Minibinder substitutions against a Shewanella PrtN family protein

The target was a pyocin activator PrtN family protein from Shewanella, possibly a single domain of it.

Target sequence: RQGTMYPIQVHRCITMELTLTHRLLLVQFSNRAVVPLDEIAESYLGLGIRTAKNKAKAGMLPFPVFKMRNSAKSPFLVHLNDLANYIDKQCKDARSDQVERFLR

Starting binder sequence: DRLNAELDVARDGPHYSIRVRVRTEDGRRITITARMPRDEESVSRELERIGAELARGIGKEFAILIIADLIMMIAEVENQ

Backbone model:
């Protein structure tokens, strides 16, 4: 059995919908699709940078974060598609909660 | 605007292989493949080409977002 006979492989299937949120985030971040967590923690999560980093380490942020290298010096990074989807989901959930409360 | 993308990245010895398959809402299909050495210059050059092809086919915003996914996937195969 030889590991070198098999490529290391990653596969993803993505359904992607460009929303107004996606377009505005791309404008806000000058077409950078990946941004440091430090740049979004306060404005989008209301968290101080240290708290955001601690939550990132603990896997407790509401969207995926990643590092380019597995190093303590590497910043946590966020894909704007994930941030946009999070924002849109929060808006959708808020609207649904209002309808549900109305019908109760 | 909506699309489906199937993205594949493999590390096969001294090379990366990339396949991007996109299906748009209006039924267009775009397939882009690349194979390159693992050095940063070769990877950057091929990602630039893939991004340009995507931008022509599905627009700049989708292209930028998909390239970011490919970069994340390259990092994933290197961290295994």
């Amino acid at each position: 059995r030889q590991g070198t006979m098999y490529p290391i492989q990653v596969h993803r299937c993505i359904t992607m919908e460009l929303t107004l949120t996606h377009r505005l985030l791309l404008v806000q971040f000058s077409n950078r699709a990946v941004v440091p967590l430090d740049e979004i923690a306060e404005s989008y999560l209301g968290l101080g940078i240290r708290t955001a980093k601690n939550k990132a380490k603990a896997g407790m942020l509401p969207f995926p974060v990643f590092k380019m290298r597995n190093s303590a010096k590497s910043p946590f990074l966020v894909h704007l598609n994930d941030l946009a989807n999070y924002i849109d989901k929060q808006c959708k959930d808020a609207r649904s909660d209002q309808v549900e409360r109305f019908l109760r | 605007d909506r699309l489906n993308a199937e993205l594949d990245v493999a590390r096969d010895g001294p090379h990366y292989s990339i396949r991007v398959r996109v299906r748009t809402e209006d039924g267009r299909r775009i397939t882009i493949t690349a194979r390159m050495p693992r050095d940063e210059e070769s990877v950057s050059r091929e990602l630039e080409r893939i991004g340009a092809e995507l931008a022509r086919g599905i627009g700049k915003e989708f292209a930028i977002l998909i390239i970011a996914d490919l970069i994340m996937m390259i990092a994933e195969v290197e961290n295994q």

All structures and effects described here were predicted by computation, and none was measured in an experiment.

Candidate 1. Asp12Glu + Asp69Glu lengthened two acidic side chains of the starting binder. Asp12, in the first strand, rested against target Pro7, while Asp69, in the second helix, formed a salt bridge with target Arg12, hydrogen-bonded to His79 and packed against Ile14 and His79. The modelled interaction got weaker, and the starting design remained the current lead. Glu12 only grazed Pro7, and Glu69 kept the salt bridge but lost Ile14 and His79. The extra methylene may have carried the carboxylate past His79, although the two substitutions were not tested separately.

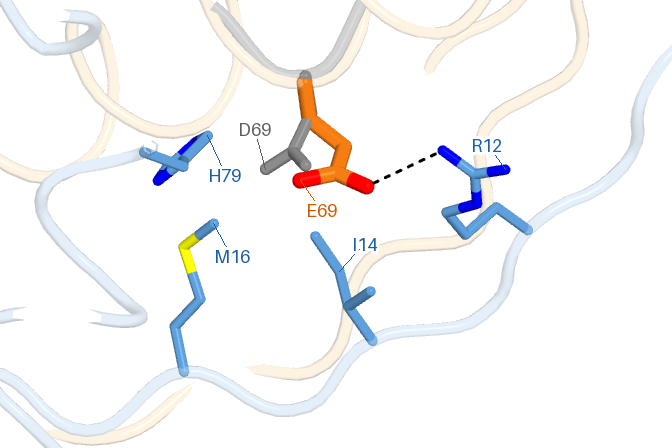
Asp69Glu with target Arg12, Ile14, Met16 and His79, showing the old side chain in gray, the new one in orange and the target's residues in blue. The close-ups each come from a single predicted structure, whose polar contacts are dashed; a bond that most other predictions lack is treated as absent in the text.

Candidate 2. In Ala10Ser + Ala68Phe, the binder exchanged a strand alanine that touched target Gln9 and a helix alanine that lay against target His79. The predicted interaction became much weaker, and the pair was dropped. No reliable bound arrangement emerged, so there were no new contacts to read. A phenyl ring may not fit where a methyl group already met the target, but the serine could also have contributed.

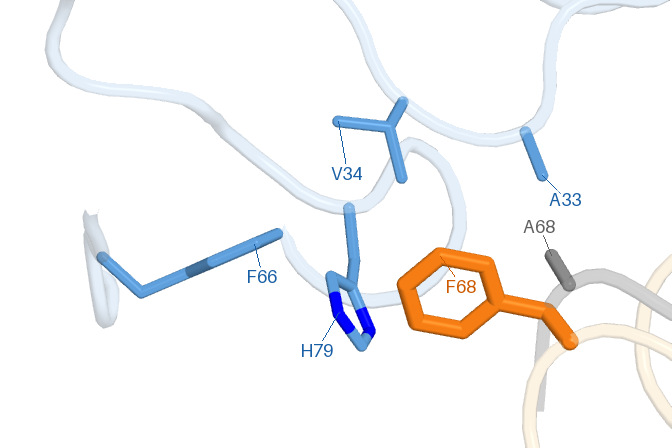
Ala68Phe with target Ala33, Val34, Phe66 and His79.

Candidate 3. Leu7Pro + Asp69Asn altered both the binder's strand and its helix. Leu7 paired through its backbone with target Arg12 and packed against Ile14; Asp69 contacted those same residues and His79. A far weaker modelled interaction left the current lead in place. The binder could not be positioned with confidence. Proline has no backbone NH to donate and probably disrupted the pairing between binder and target strands, while asparagine removed the charge facing Arg12.

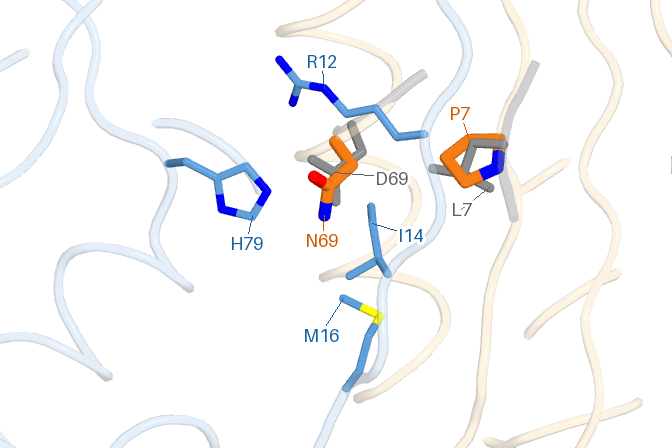
Asp69Asn and Leu7Pro with target Arg12, Ile14, Met16 and His79.

Candidate 4. Phe62Arg + Val77Phe changed residues near opposite ends of the binder's helix. Phe62 lay against target Met16 and Leu18, and Val77 against Ile8, Gln9 and Val10. The interaction weakened in the model, and neither substitution was kept. Phe77 touched the same residues as valine had, whereas Arg62 retained Met16 but lost Leu18. Binder Asp1 also lost its backbone bond to Leu18 and its salt bridge with Arg23. A charged side chain on this nonpolar patch plausibly loosened that end of the interface.

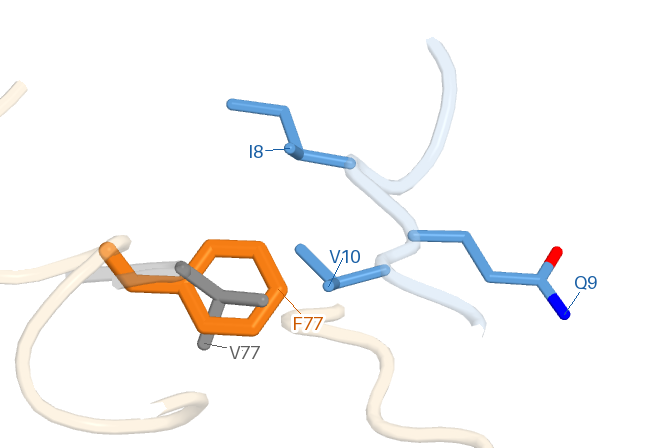
Val77Phe with target Ile8, Gln9 and Val10.

Candidate 5. Two binder leucines were replaced in Leu3Tyr + Leu65Arg. Leu3 paired with the backbone of target Met16, and Leu65 packed against Met16 and His79, with a backbone hydrogen bond to the latter. The modelled interaction got much weaker, so the current lead stood. Tyr3 kept the pairing and added packing on Met16. Arg65 still touched Met16 but reached toward His22 and Asn81 in place of His79, and binder Asp1 again let go of Leu18 and Arg23. A long, charged side chain probably suited the space between Met16 and His79 poorly, though the tyrosine's bulk may also have mattered.

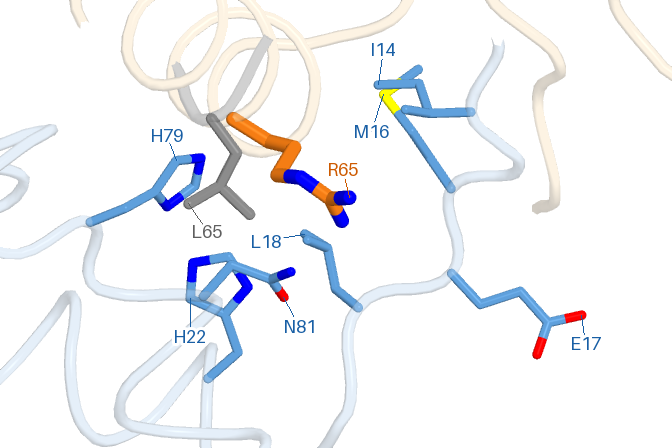
Leu65Arg with target Ile14, Met16, Glu17, Leu18, His22, His79 and Asn81.

Candidate 6. Asp69Thr + Gln80Trp replaced the binder aspartate that met target Arg12, Ile14 and His79, along with the terminal glutamine that touched Ile8. Predicted binding was essentially unchanged, and the current lead was retained. Thr69 packed against Met16, and Trp80 found no lasting partner. The binder also shifted: Leu3 now paired with target Leu18 and Ala5 with Met16, so the strand had slid by two residues. This alternative register may have compensated for the lost contacts, making it a poor test of threonine in the original arrangement.

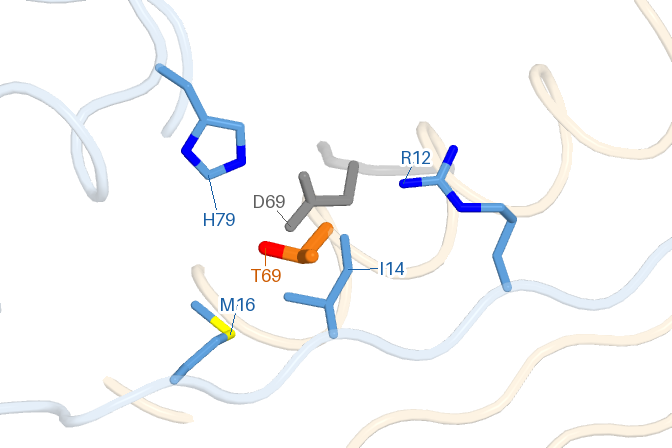
Asp69Thr with target Arg12, Ile14, Met16 and His79.

Candidate 7. Val9Arg + Met73Gly involved binder Val9, which paired with the backbone of target Val10, and Met73, which lay across Val10, His11 and Arg12. The computed interaction weakened sharply, and both substitutions were discarded. The model gave no trustworthy placement. Glycine removed the side chain that covered this stretch of target strand and tends to destabilize helices, while arginine brought charge close to the same nonpolar spot. Either could have been responsible.

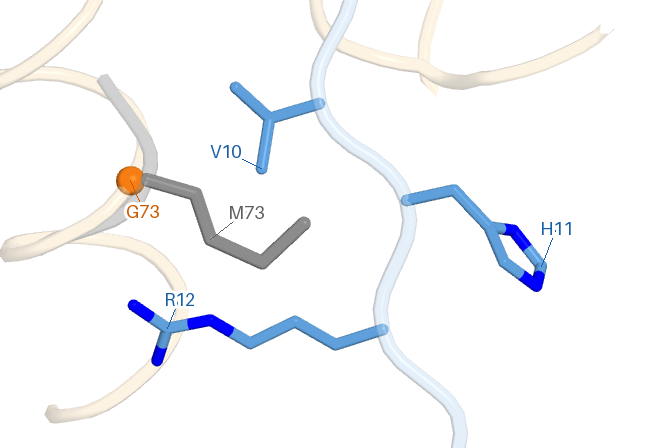
Met73Gly, laid onto the earlier design's pose, with target Val10, His11 and Arg12.

Candidate 8. Before Asp8His + Ile64Ala, binder Asp8 hydrogen-bonded to and packed against target His11, and Ile64 touched Asn31 and Ala33. The modelled interaction got stronger, and this candidate became the current lead. His8 hydrogen-bonded to Gln9 and packed against both Gln9 and His11, while binder Glu6 took up a hydrogen bond to His11. Ala64 kept only Asn31. An imidazole offers both a flat surface and hydrogen-bonding groups, which may have suited this polar face of the target strand, but the gain could not be assigned to either substitution alone.

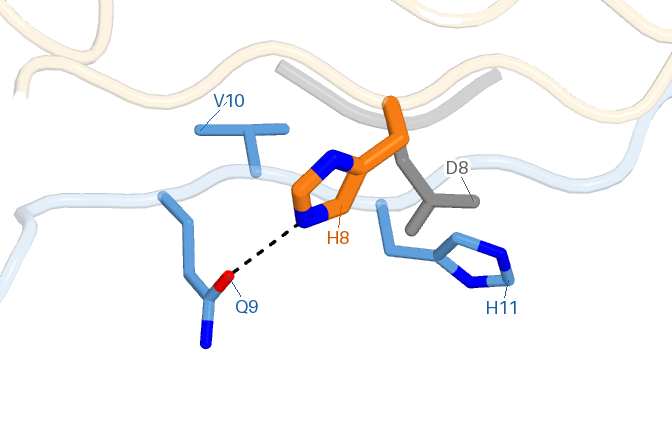
Asp8His with target Gln9, Val10 and His11.

Candidate 9. Lys60Arg + Glu61Ser changed neighbors in the helix of the current lead. Lys60 made a backbone hydrogen bond to target Asn31, and Glu61 packed against Leu18 and Leu26. The result was a much weaker predicted interaction, and the pair was not carried forward. Arg60 scarcely reached Asn31, Ser61 kept Leu18 but lost Leu26, and binder Ala64 also parted from Asn31. Serine was probably too short to span the two leucines, and this part of the helix appeared less firmly seated.

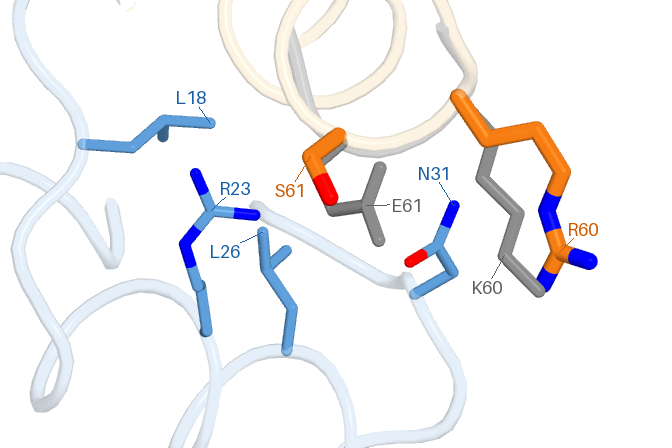
Glu61Ser and Lys60Arg with target Leu18, Arg23, Leu26 and Asn31.

Candidate 10. Ala64Ile + Met72Trp restored the binder's original isoleucine where alanine touched target Asn31, and enlarged the methionine lying against Phe66 and His79. In the model the interaction got weaker, leaving candidate 8 as the current lead. Ile64 touched only Asn31, and Trp72 added Arg12 to the methionine's partners. Elsewhere, binder Glu6 lost Cys13, His8 lost its packing on Gln9, and Lys60 lost its bond to Asn31. The added bulk may have nudged the binder out of position.

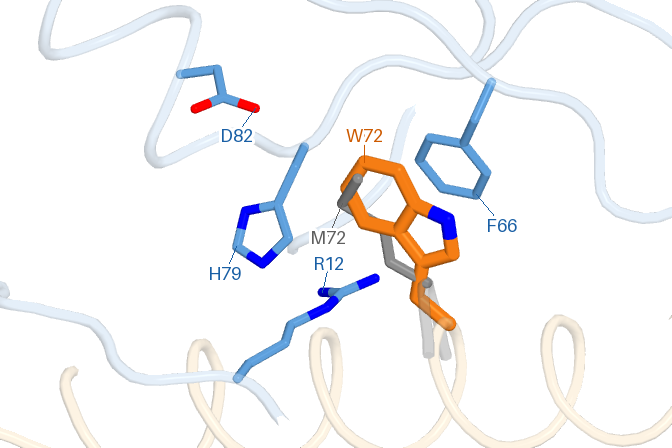
Met72Trp with target Arg12, Phe66, His79 and Asp82.

Candidate 11. Asp12Leu + Glu76Arg removed two acidic groups from the binder. Asp12 touched target Pro7, and Glu76 packed against Val10 and formed a salt bridge with Arg12. The modelled interaction held about level, and the current lead did not change. Leu12 merely brushed Met5, while Arg76 kept Val10 without the salt bridge. That ion pair seemed dispensable, perhaps because it was exposed to solvent and arginine's aliphatic stem could supply similar packing.

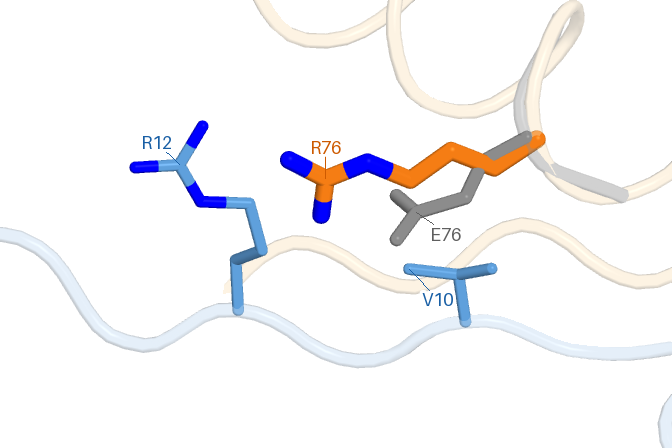
Glu76Arg with target Val10 and Arg12.

Candidate 12. Met72Asn + Ala75Val fell on successive turns of the binder's helix, where Met72 touched target Phe66 and His79, and Ala75 touched Phe66 and Met68. Predicted binding became far weaker, and the candidate was set aside. Asn72 traded its packing for a hydrogen bond to Arg12, and Val75 kept alanine's partners. Further up the helix, Lys60 and Ala64 lost Asn31, and Leu65 lost its backbone bond to His79. A polar amide beside Phe66 may have been unfavorable, and both new residues favor helices less than those they replaced.

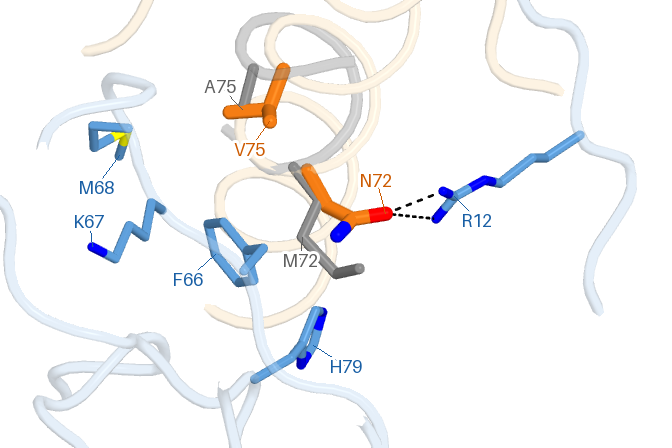
Ala75Val and Met72Asn with target Arg12, Phe66, Lys67, Met68 and His79.

Candidate 13. Leu3Trp + Ala10Tyr put aromatic rings in the binder's strand. Leu3 paired with and packed against target Met16, and Ala10 touched Gln9. The modelled interaction got much weaker, so neither was adopted. No dependable complex was predicted. Large rings may have crowded the paired strands, which would agree with the tyrosine at position 3 in candidate 5, although neither position was ever changed alone.

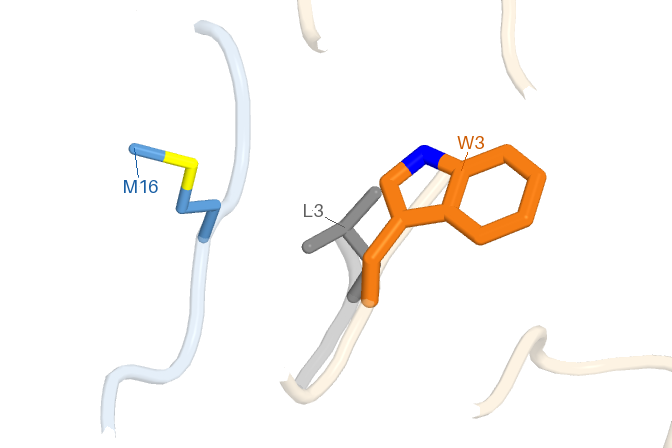
Leu3Trp with target Met16.

Candidate 14. Phe62Asn + Ala75Lys introduced polar side chains into the binder's helix. Phe62 covered target Met16, Glu17 and Leu18, and Ala75 sat against Phe66 and Met68. The computed interaction was greatly weakened, and candidate 8 stayed the current lead. The binder's placement was too uncertain to yield contacts. Both sites were largely nonpolar, so the amide and the charged amine probably matched them poorly, much as arginine appeared to at position 62 in candidate 4.

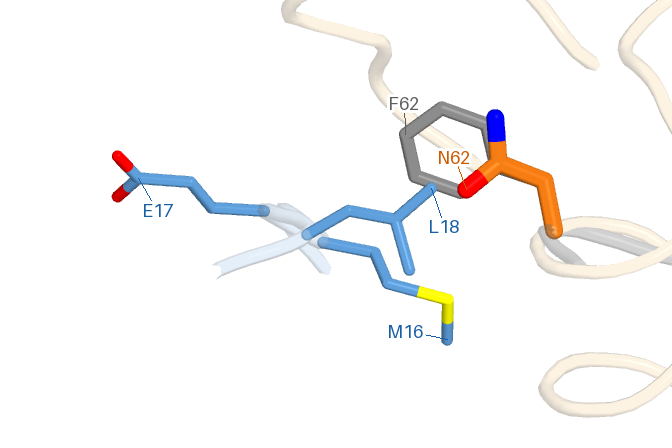
Phe62Asn, laid onto the earlier design's pose, with target Met16, Glu17 and Leu18.

Candidate 15. Asp69Glu + Ile74Gln returned to binder position 69, where the aspartate of the current lead packed against and hydrogen-bonded to target His79. Ile74 had only slight contact with Met68. A much weaker modelled interaction followed, and the pair was dropped. Glu69 kept the hydrogen bonds and gained a salt bridge with Arg12 but no longer packed against His79, while Gln74 remained marginal. Binder Lys60 and Ala64 lost Asn31, and Glu76 lost Val10. As in candidate 1, the longer acid may have fitted poorly; replacing isoleucine could also have disturbed the binder's own packing.

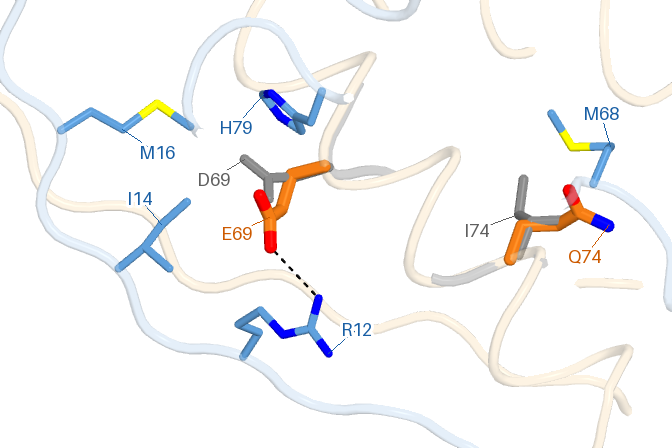
Asp69Glu and Ile74Gln with target Arg12, Ile14, Met16, Met68 and His79.

Candidate 16. Ala64Leu + Met72Ala enlarged the binder residue touching target Asn31 and shortened the one touching Phe66 and His79. The interaction got stronger in the model, and this candidate replaced the current lead. Leu64 reached Leu26 as well as Asn31, and Ala72 kept only Phe66. A few contacts elsewhere disappeared, including the bond from Lys60 to Asn31. Leucine probably gained nonpolar packing that isoleucine and alanine had not made, while a small, helix-favoring residue at 72 may have let the helix settle. Their separate shares were unresolved.

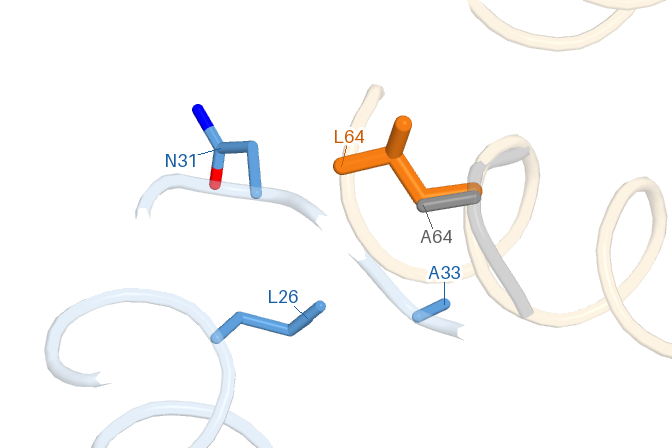
Ala64Leu with target Leu26, Asn31 and Ala33.

Candidate 16 was the best design overall, carrying Asp8His + Ile64Leu + Met72Ala relative to the start. Its interface was predicted with confidence, and its modelled interaction was stronger than that of the starting binder.

Final binder sequence: DRLNAELHVARDGPHYSIRVRVRTEDGRRITITARMPRDEESVSRELERIGAELARGIGKEFALLIIADLIAMIAEVENQ

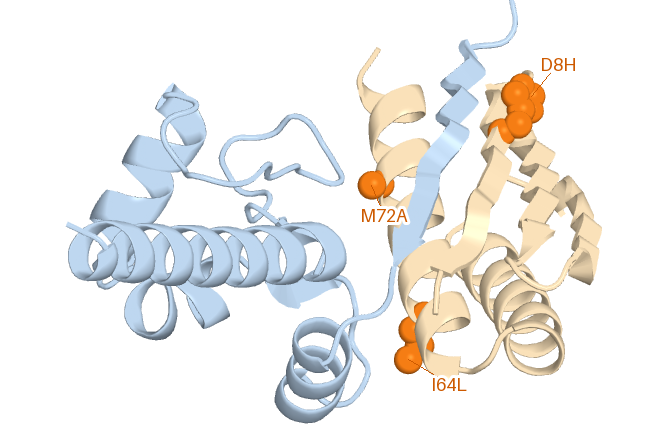
The whole final complex, with the target in pale blue, the binder in pale orange and the side chains that differ from the start as orange spheres.

For this target, the predictions favored a binder strand paired through alternating backbone positions, from 1 to 11, with target residues Leu18 back to Ile8, and a helix packed alongside. On the strand, they favored histidine at 8 facing target Gln9 and His11, and disfavored pairs that included proline at 7 or large aromatics at 3 or 10.

On the helix, the predictions favored nonpolar side chains: Phe62 and Leu65 over target Met16, Leu64 reaching Leu26, and Met73 and Val77 around Val10. Small alanines suited position 68 beside target His79 and positions 72 and 75 beside Phe66. Position 61 seemed to need glutamate's reach, and aspartate at 69, bonded to His79, fared better than glutamate, whereas positions 12 and 76 tolerated change. The substitutions to avoid appeared to be polar or charged groups at 62, 65, 72 and 75, bulky rings at 68 and 72, and glycine at 73. Since every candidate changed two residues, these preferences remained inferences from predicted pairs.